Interviewer: The target is lysophospholipase L1 from Desulfopila, possibly just one domain: MIASPSTPRTPAPLFLMLGDSLVAGYNWQQRIPQFTIKNCGVPGATTDELLSSMPKLKTYYSSARMIMVMIGTNDLVMEHYGFIEDLKKIIVFLTQNFAGTEVLVNSLLPMHLRHLGKDTIPRINTQIAEICRKTGSCYVDVYSRFVQSSGNLFQLDGVHITEEGYQLWARTILEHIAFMLEND

The starting design is a 63-residue minibinder: MDEEEEFKKEFRKIILDFRKERREFMEENFGDDDDEFEFSEEGRQYLQDLDDEFFDLLRKLFE

Modelled complex:
Amino acid sequence: MIASPSTPRTPAPLFLMLGDSLVAGYNWQQRIPQFTIKNCGVPGATTDELLSSMPKLKTYYSSARMIMVMIGTNDLVMEHYGFIEDLKKIIVFLTQNFAGTEVLVNSLLPMHLRHLGKDTIPRINTQIAEICRKTGSCYVDVYSRFVQSSGNLFQLDGVHITEEGYQLWARTILEHIAFMLEND
Amino acid sequence: MDEEEEFKKEFRKIILDFRKERREFMEENFGDDDDEFEFSEEGRQYLQDLDDEFFDLLRKLFE
């Protein structure tokens, strides 16, 4: 057994997590101990609410190693389909105001919402991915991982996810982080 | 009277009631007075309880 005689005692890098109940409802710190996690998810949040909070976020946090965003679920549940422009403003704000920070933007999930057309979420995710490409932020395609899985990923409401769903989401995030760190 | 119209009316009511109560809480409790950017533990729990109630109502309506 190879012992690790010493480990640097520097604080783990800061990872800010922004979004709604999907972000708020999980113990990310326990799951991703490699970072100091600040779970800034707000249950019920819409994209315009998150956008409104961006100046205050910058006041509280001058820098971070990573910032992830997962937003738009409540907008869709409430039939507010124009939120993509507000999401673009959030991503632009983060990339312009947090120099040196890796910005990760999660796809929407393949939620079971009766009032949405089959192609609605994929079309929005295509737009999110394009925004990420243009801003240099990292698109995290959780949607594809979820649809490829045979697991039981959604709770009865078709929106909130199970522990298995969170494990798959967290793995996907960690894979993207590893790729970014290796190539930067 | 129409089942589809009654469904849409109830759906809209659930959304509007949730948005109103949520907005009122946020206006009173999310501000510069917090020690950190995040809500207090009590505030997050209140928002979580509202969110749970909202989705429970939607699930029952869709049944």
């Amino acid at each position: 057994m190879i012992a690790s005689p010493s480990t640097p005692r520097t604080p783990a890098p800061l990872f800010l997590m922004l979004g709604d109940s999907l972000v708020a409802g999980y113990n990310w710190q326990q799951r991703i101990p490699q970072f100091t996690i600040k779970n800034c998810g707000v249950p019920g949040a819409t994209t315009d609410e998150l956008l409104s909070s961006m100046p205050k976020l910058k006041t509280y946090y001058s820098s971070a190693r990573m910032i992830m965003v997962m937003i738009g679920t409540n907008d869709l549940v409430m039939e507010h389909y124009g939120f993509i422009e507000d999401l673009k403003k959030i991503i632009v704000f983060l990339t312009q105001n947090f120099a040196g920070t890796e910005v990760l933007v999660n796809s929407l999930l393949p939620m079971h919402l009766r009032h949405l057309g089959k192609d609605t979420i994929p079309r929005i995710n295509t737009q999110i991915a394009e925004i990420c490409r243009k801003t240099g932020s990292c698109y995290v395609d959780v949607y594809s991982r979820f649809v490829q899985s045979s697991g039981n990923l959604f709770q009865l409401d078709g929106v909130h996810i199970t522990e298995e769903g969170y494990q798959l989401w967290a793995r996907t995030i960690l894979e993207h982080i590893a790729f970014m760190l290796e190539n930067d | 009277m129409d089942e589809e119209e009654e469904f849409k009316k109830e759906f809209r009511k659930i959304i509007l009631d949730f948005r109103k109560e949520r907005r009122e809480f946020m206006e009173e409790n999310f501000g510069d007075d917090d020690d950190e950017f995040e809500f207090s533990e009590e505030g997050r729990q209140y928002l979580q309880d509202l969110d749970d109630e909202f989705f429970d109502l939607l699930r029952k309506l869709f049944e």

Where do they meet?

Designer: Binder helix 1 lies against target M78 and E49, and helix 2 against C40, V42 and the stretch from S53 to Y60. Helix 3 crosses target P43, S21, V77 and the loop holding H160. Every structure and binding effect here is a computed prediction, not a measurement.

Interviewer: Would I regret ordering a binder with L16->A, R22->M and F55->M?

Designer: Probably; predicted binding gets far worse. Binder R22 normally pairs with target E49, F55 rests on target V77, D157, V159 and H160, and L16 has no stable partner. The mutant cannot be placed reliably, so I can't assign blame.

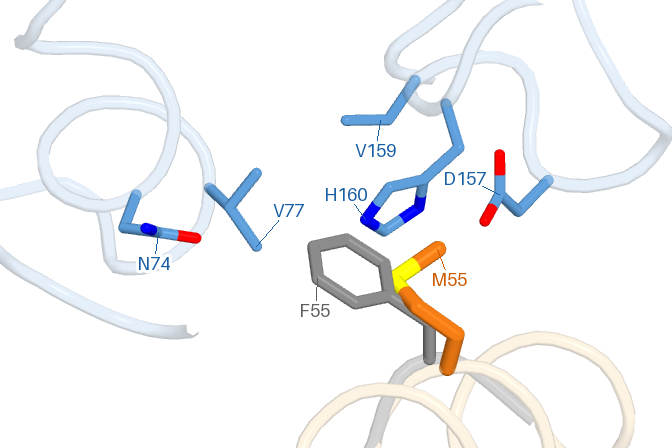
F55->M overlaid on the earlier pose, with the old side chain gray, the new one orange, and target residues including V77, V159 and H160 blue. Dashes in these pictures mark polar contacts in a single prediction; the description keeps to bonds found in a majority of the models.

Interviewer: Do E38->L, F39->L and F55->M improve on the start?

Designer: No, predicted binding declines sharply. Beforehand, binder E38 only grazes the target, while F39 covers target V42. Replacing two aromatic rings may remove too much packing, but there is no dependable pose to inspect.

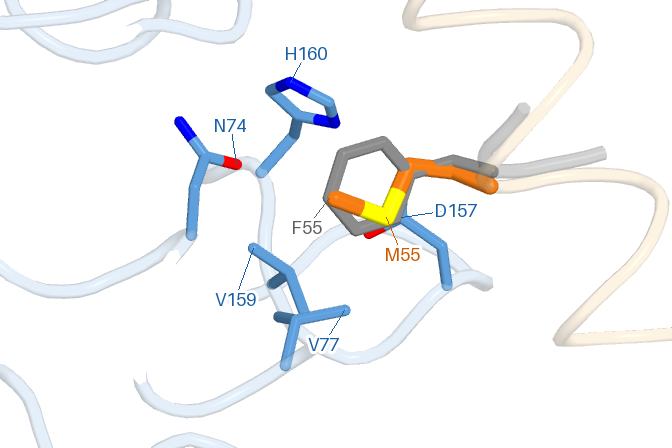
F55->M beside target V77, D157, V159 and H160.

Interviewer: Do D35->L, F37->Y and Q48->L cost us anything?

Designer: No, they gain predicted binding. Binder D35 hardly reaches the target, whereas L35 lies against target V42, E49 and S53. Y37 adds a hydrogen bond to target S53, and L48 extends glutamine's contact with target P43 to S21, A24 and G25. Extra buried surface plausibly helps, though no change is isolated. All three enter the parent sequence, meaning the best design so far.

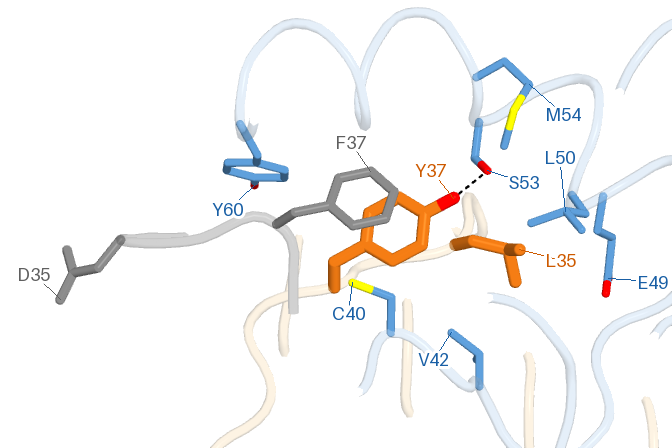
F37->Y and D35->L near target V42, E49, S53 and Y60.

Interviewer: Should R22->N with E36->V bind worse than that parent sequence?

Designer: Yes, it is predicted to be worse. Binder N22 keeps the hydrogen bond to target P43's backbone but lacks arginine's salt bridge to E49. V36 gives up glutamate's links to target K56 and Y60. Either lost charge pair could matter.

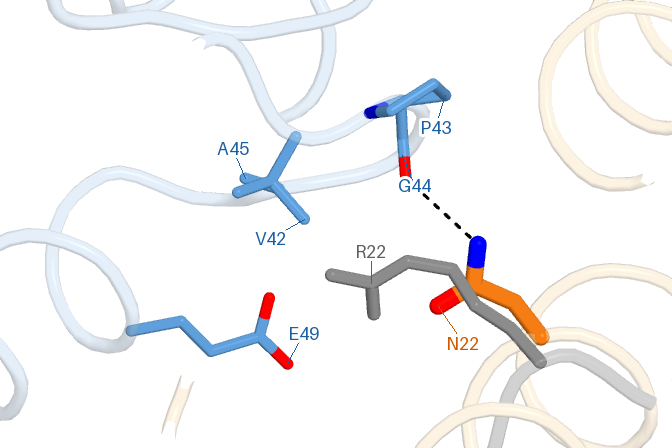
R22->N near target P43, G44 and E49.

Interviewer: Would I regret F18->Y, L47->M and L48->E?

Designer: Probably; modelled binding is much worse, with no trustworthy pose. In the parent sequence, F18 meets target G44 and M78, and both leucines touch target P43. Burying a charge at binder position 48 could be costly, but the other changes remain suspects.

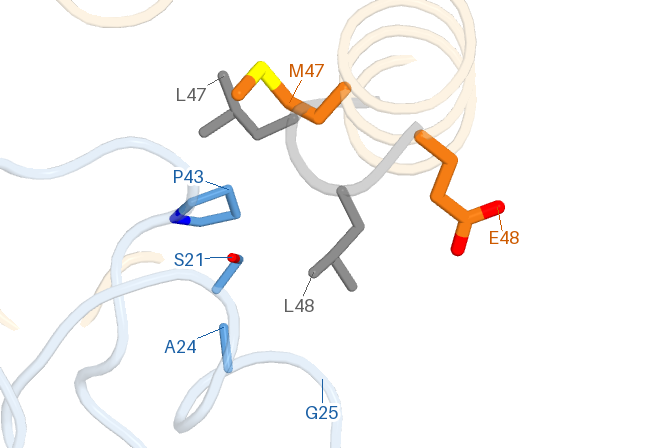
L48->E and L47->M beside target S21, A24, G25 and P43.

Interviewer: Does Y37->F with E38->L improve on the parent sequence?

Designer: Yes, predicted binding improves. Binder residue 37 loses its hydrogen bond to target S53 and now rests on V42 and P43. Residue 38 trades target Y60 for C40, while binder F39 takes over Y60. Helix 2 seems to find a better nonpolar fit, and both changes carry forward.

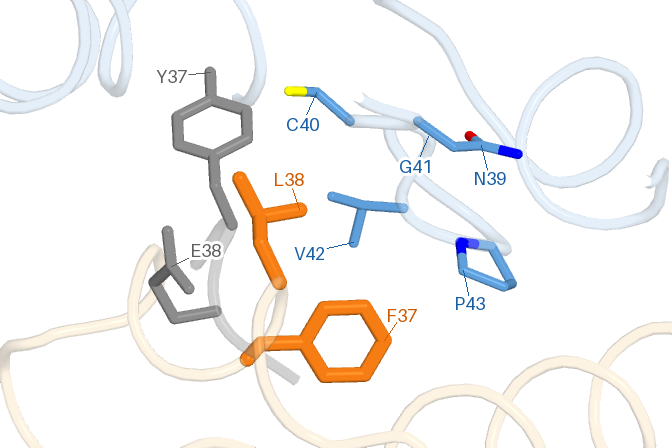
Y37->F and E38->L near target C40, V42 and P43, with the old binder overlaid on the new pose.

Interviewer: Is there a cost to R22->M with F55->M?

Designer: Yes, a large predicted loss, and no reliable pose. Methionine offers neither arginine's charge for target E49 nor phenylalanine's flat face for target V77 and H160. The pair is damaging even with binder L16 intact.

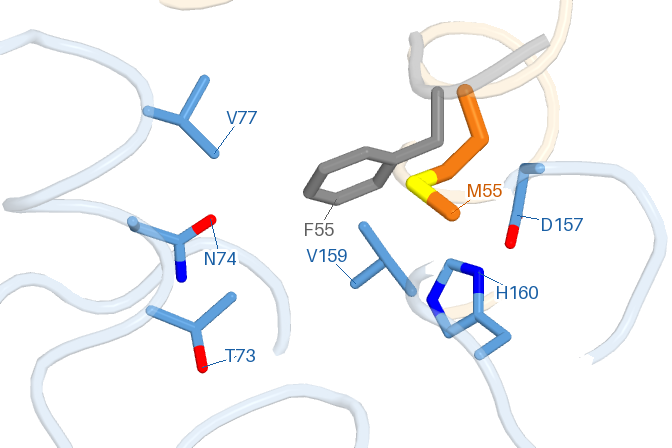
F55->M overlaid on the earlier pose, near target V77, V159 and H160.

Interviewer: Should we expect weaker binding from R19->K with D51->H?

Designer: Yes, far weaker in the prediction. Binder R19 now bonds to target E49 and the G44 backbone; lysine keeps only its contact with M78. H51 preserves aspartate's hydrogen bonds to target S21 and H160 and adds N74, so an extra bond is no guarantee.

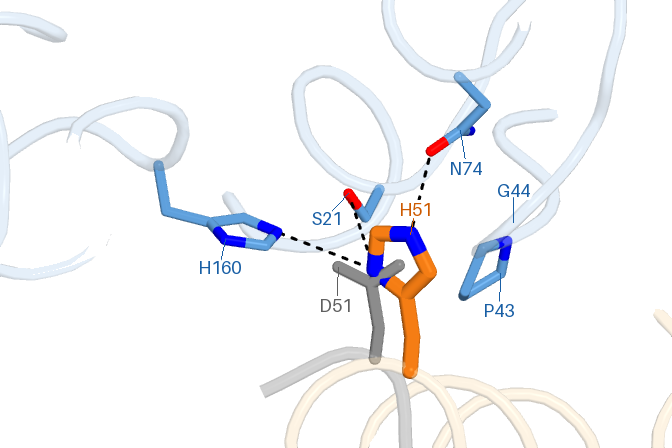
D51->H among target S21, N74 and H160.

Interviewer: Is R19->A with D33->E an order I'd regret?

Designer: Probably; computed binding drops steeply. Alanine loses all of binder R19's contacts, and E33, despite keeping the charge, loses the salt bridge to target K56. Binder F37 also leaves target V42 and P43, so several losses may contribute.

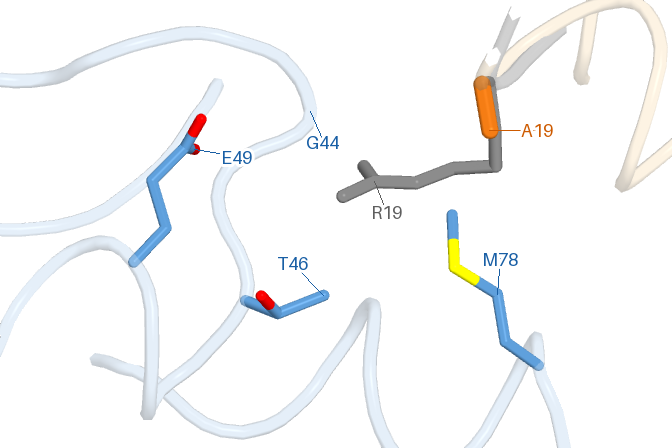
R19->A near target G44, E49 and M78.

Interviewer: Does binding improve with E36->D, F39->L and F55->M?

Designer: No, it is predicted to decline greatly. The shorter binder D36 loses its hydrogen bond to target Y60, and L39 no longer leans on that ring. M55 keeps phenylalanine's partners, so the clearest damage is around target Y60, though methionine may also fit less well.

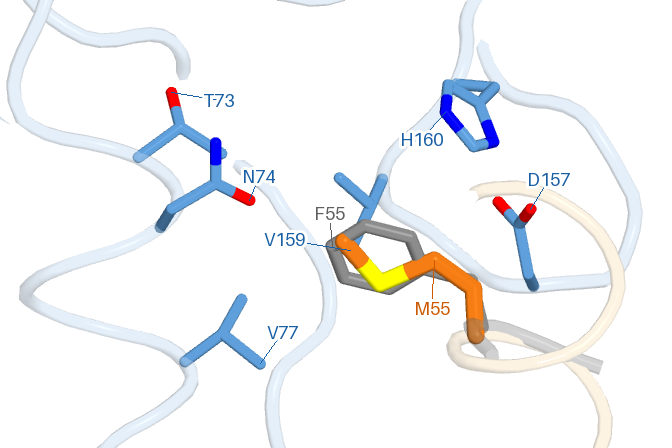
F55->M against target V77, D157, V159 and H160.

Interviewer: Do I15->V and R19->E cost any binding?

Designer: Yes, a great deal, by prediction. Both binder positions still touch target M78, but E19 loses the bonds to target G44 and E49. Placing one negative charge near another probably adds repulsion.

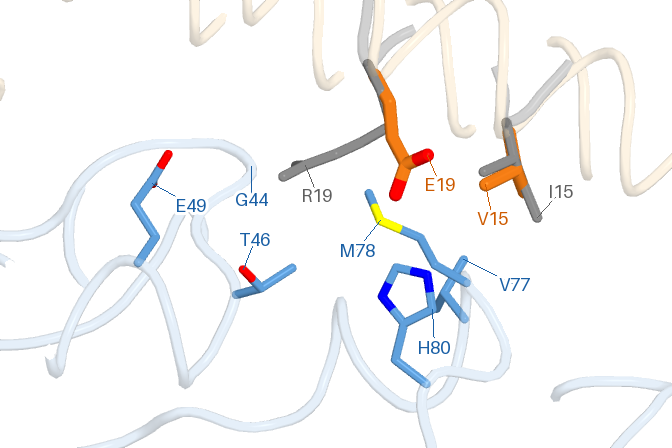
R19->E and I15->V near target G44, E49 and M78.

Interviewer: Should the mutant with I15->V, E36->D and D51->H bind worse?

Designer: Yes, it is expected to bind far worse. Binder V15 and D36 retain their contacts with target M78 and Y60. H51 bonds to target H160 but no longer to S21, and binder L48 leaves target S21 and A24. The bulkier histidine may disturb helix 3.

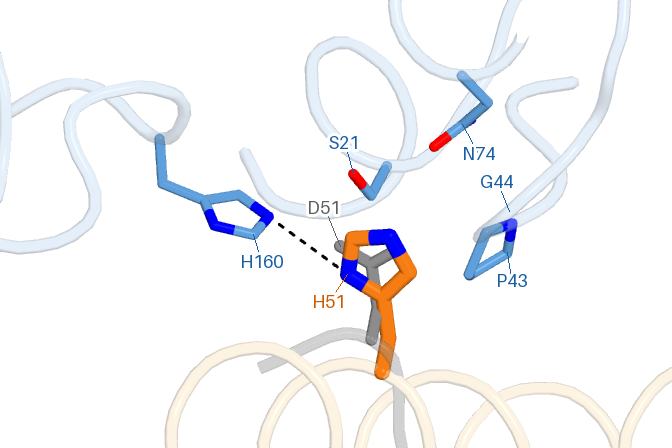
D51->H beside target S21, P43 and H160.

Interviewer: Would I be sorry to order R44->S with L58->M?

Designer: Probably; predicted binding is far poorer. Serine loses arginine's hydrogen bonds to the backbone of target A24 and N39, presumably for lack of reach. Binder residue 58 goes from brushing target V77 to resting on L113, but binder F37 slips off target V42 and P43.

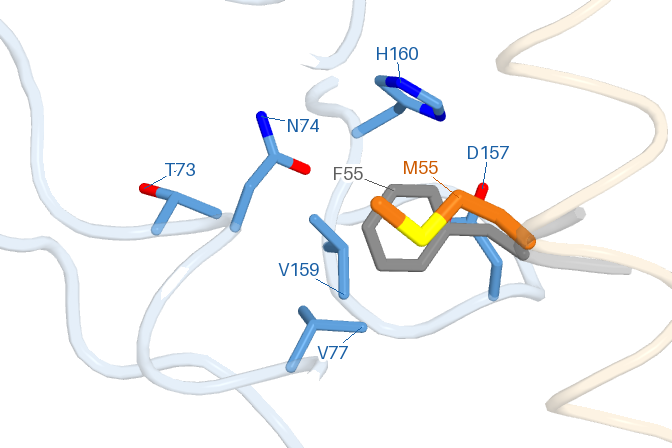
F55->M near target V77, D157, V159 and H160.

Interviewer: And R19->K, D32->E and F55->M, which comes just before that mutant in the series: is it an improvement?

Designer: No, modelled binding falls a long way. Binder K19 again misses target G44 and E49. E32 loses only a glancing contact with target K56, and M55 keeps phenylalanine's neighbours. Positive charge alone seems unable to replace arginine's branched hydrogen-bonding group.

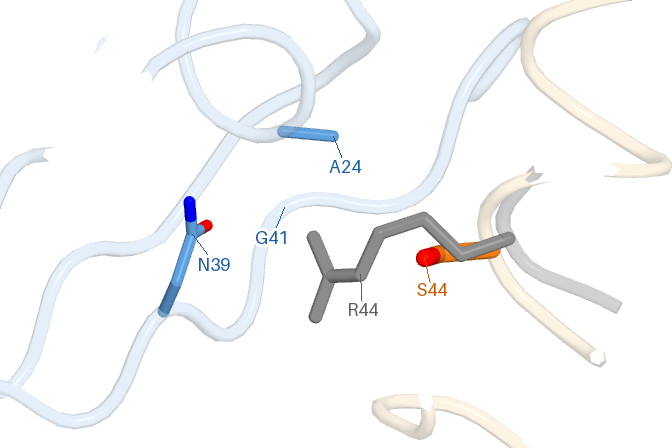
R44->S near target A24, N39 and G41.

Interviewer: Do D51->L and F54->I cost us anything?

Designer: Yes, much predicted binding is lost. Binder L51 cannot make aspartate's hydrogen bonds to target S21 and H160, and I54 loses the ring's contact with target V77. The pose shifts too, suggesting these positions help seat the binder.

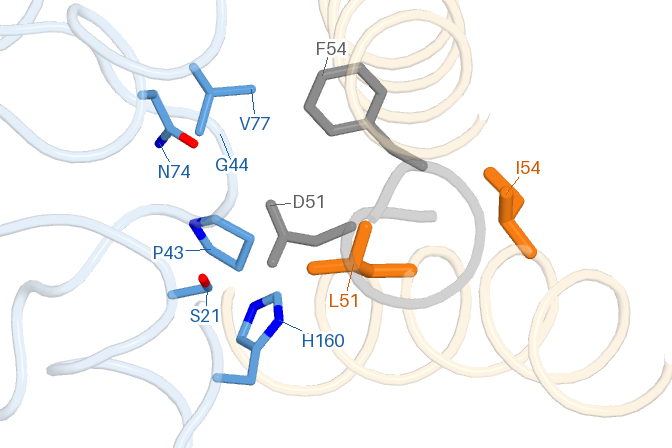
D51->L and F54->I near target S21, V77 and H160.

Interviewer: Which design is best overall?

Designer: The one carrying D35->L, E38->L and Q48->L, with F37 restored, predicted to bind far better than the start: MDEEEEFKKEFRKIILDFRKERREFMEENFGDDDLEFLFSEEGRQYLLDLDDEFFDLLRKLFE

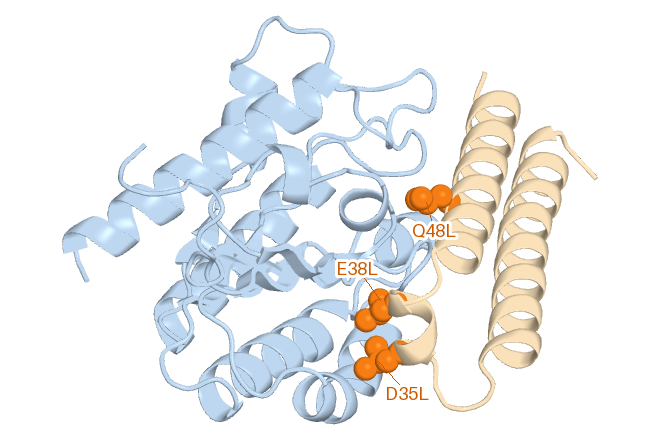
The final complex, with the target pale blue, the binder pale orange, and side chains differing from the start as orange spheres.

Interviewer: What does this target want from a binder?

Designer: The predictions favor nonpolar packing framed by specific polar bonds. Binder L35, F37, L38 and F39 cover the target patch around C40, V42, L57 and Y60. L48 sits by target A24 and P43, and the rings of F54 and F55 meet target V77.

They also favor binder arginines at 19 and 22 for target E49 and nearby backbone, and at 44 for the backbone of target A24 and N39. Binder D51 suits target S21 and H160, while D33 and E36 serve target K56 and Y60.

Avoid replacing those arginines, even with lysine at 19, putting histidine or leucine at 51, or trading the rings at 39, 54 and 55 for aliphatic side chains. Because every mutant combines changes, each position's share remains an inference.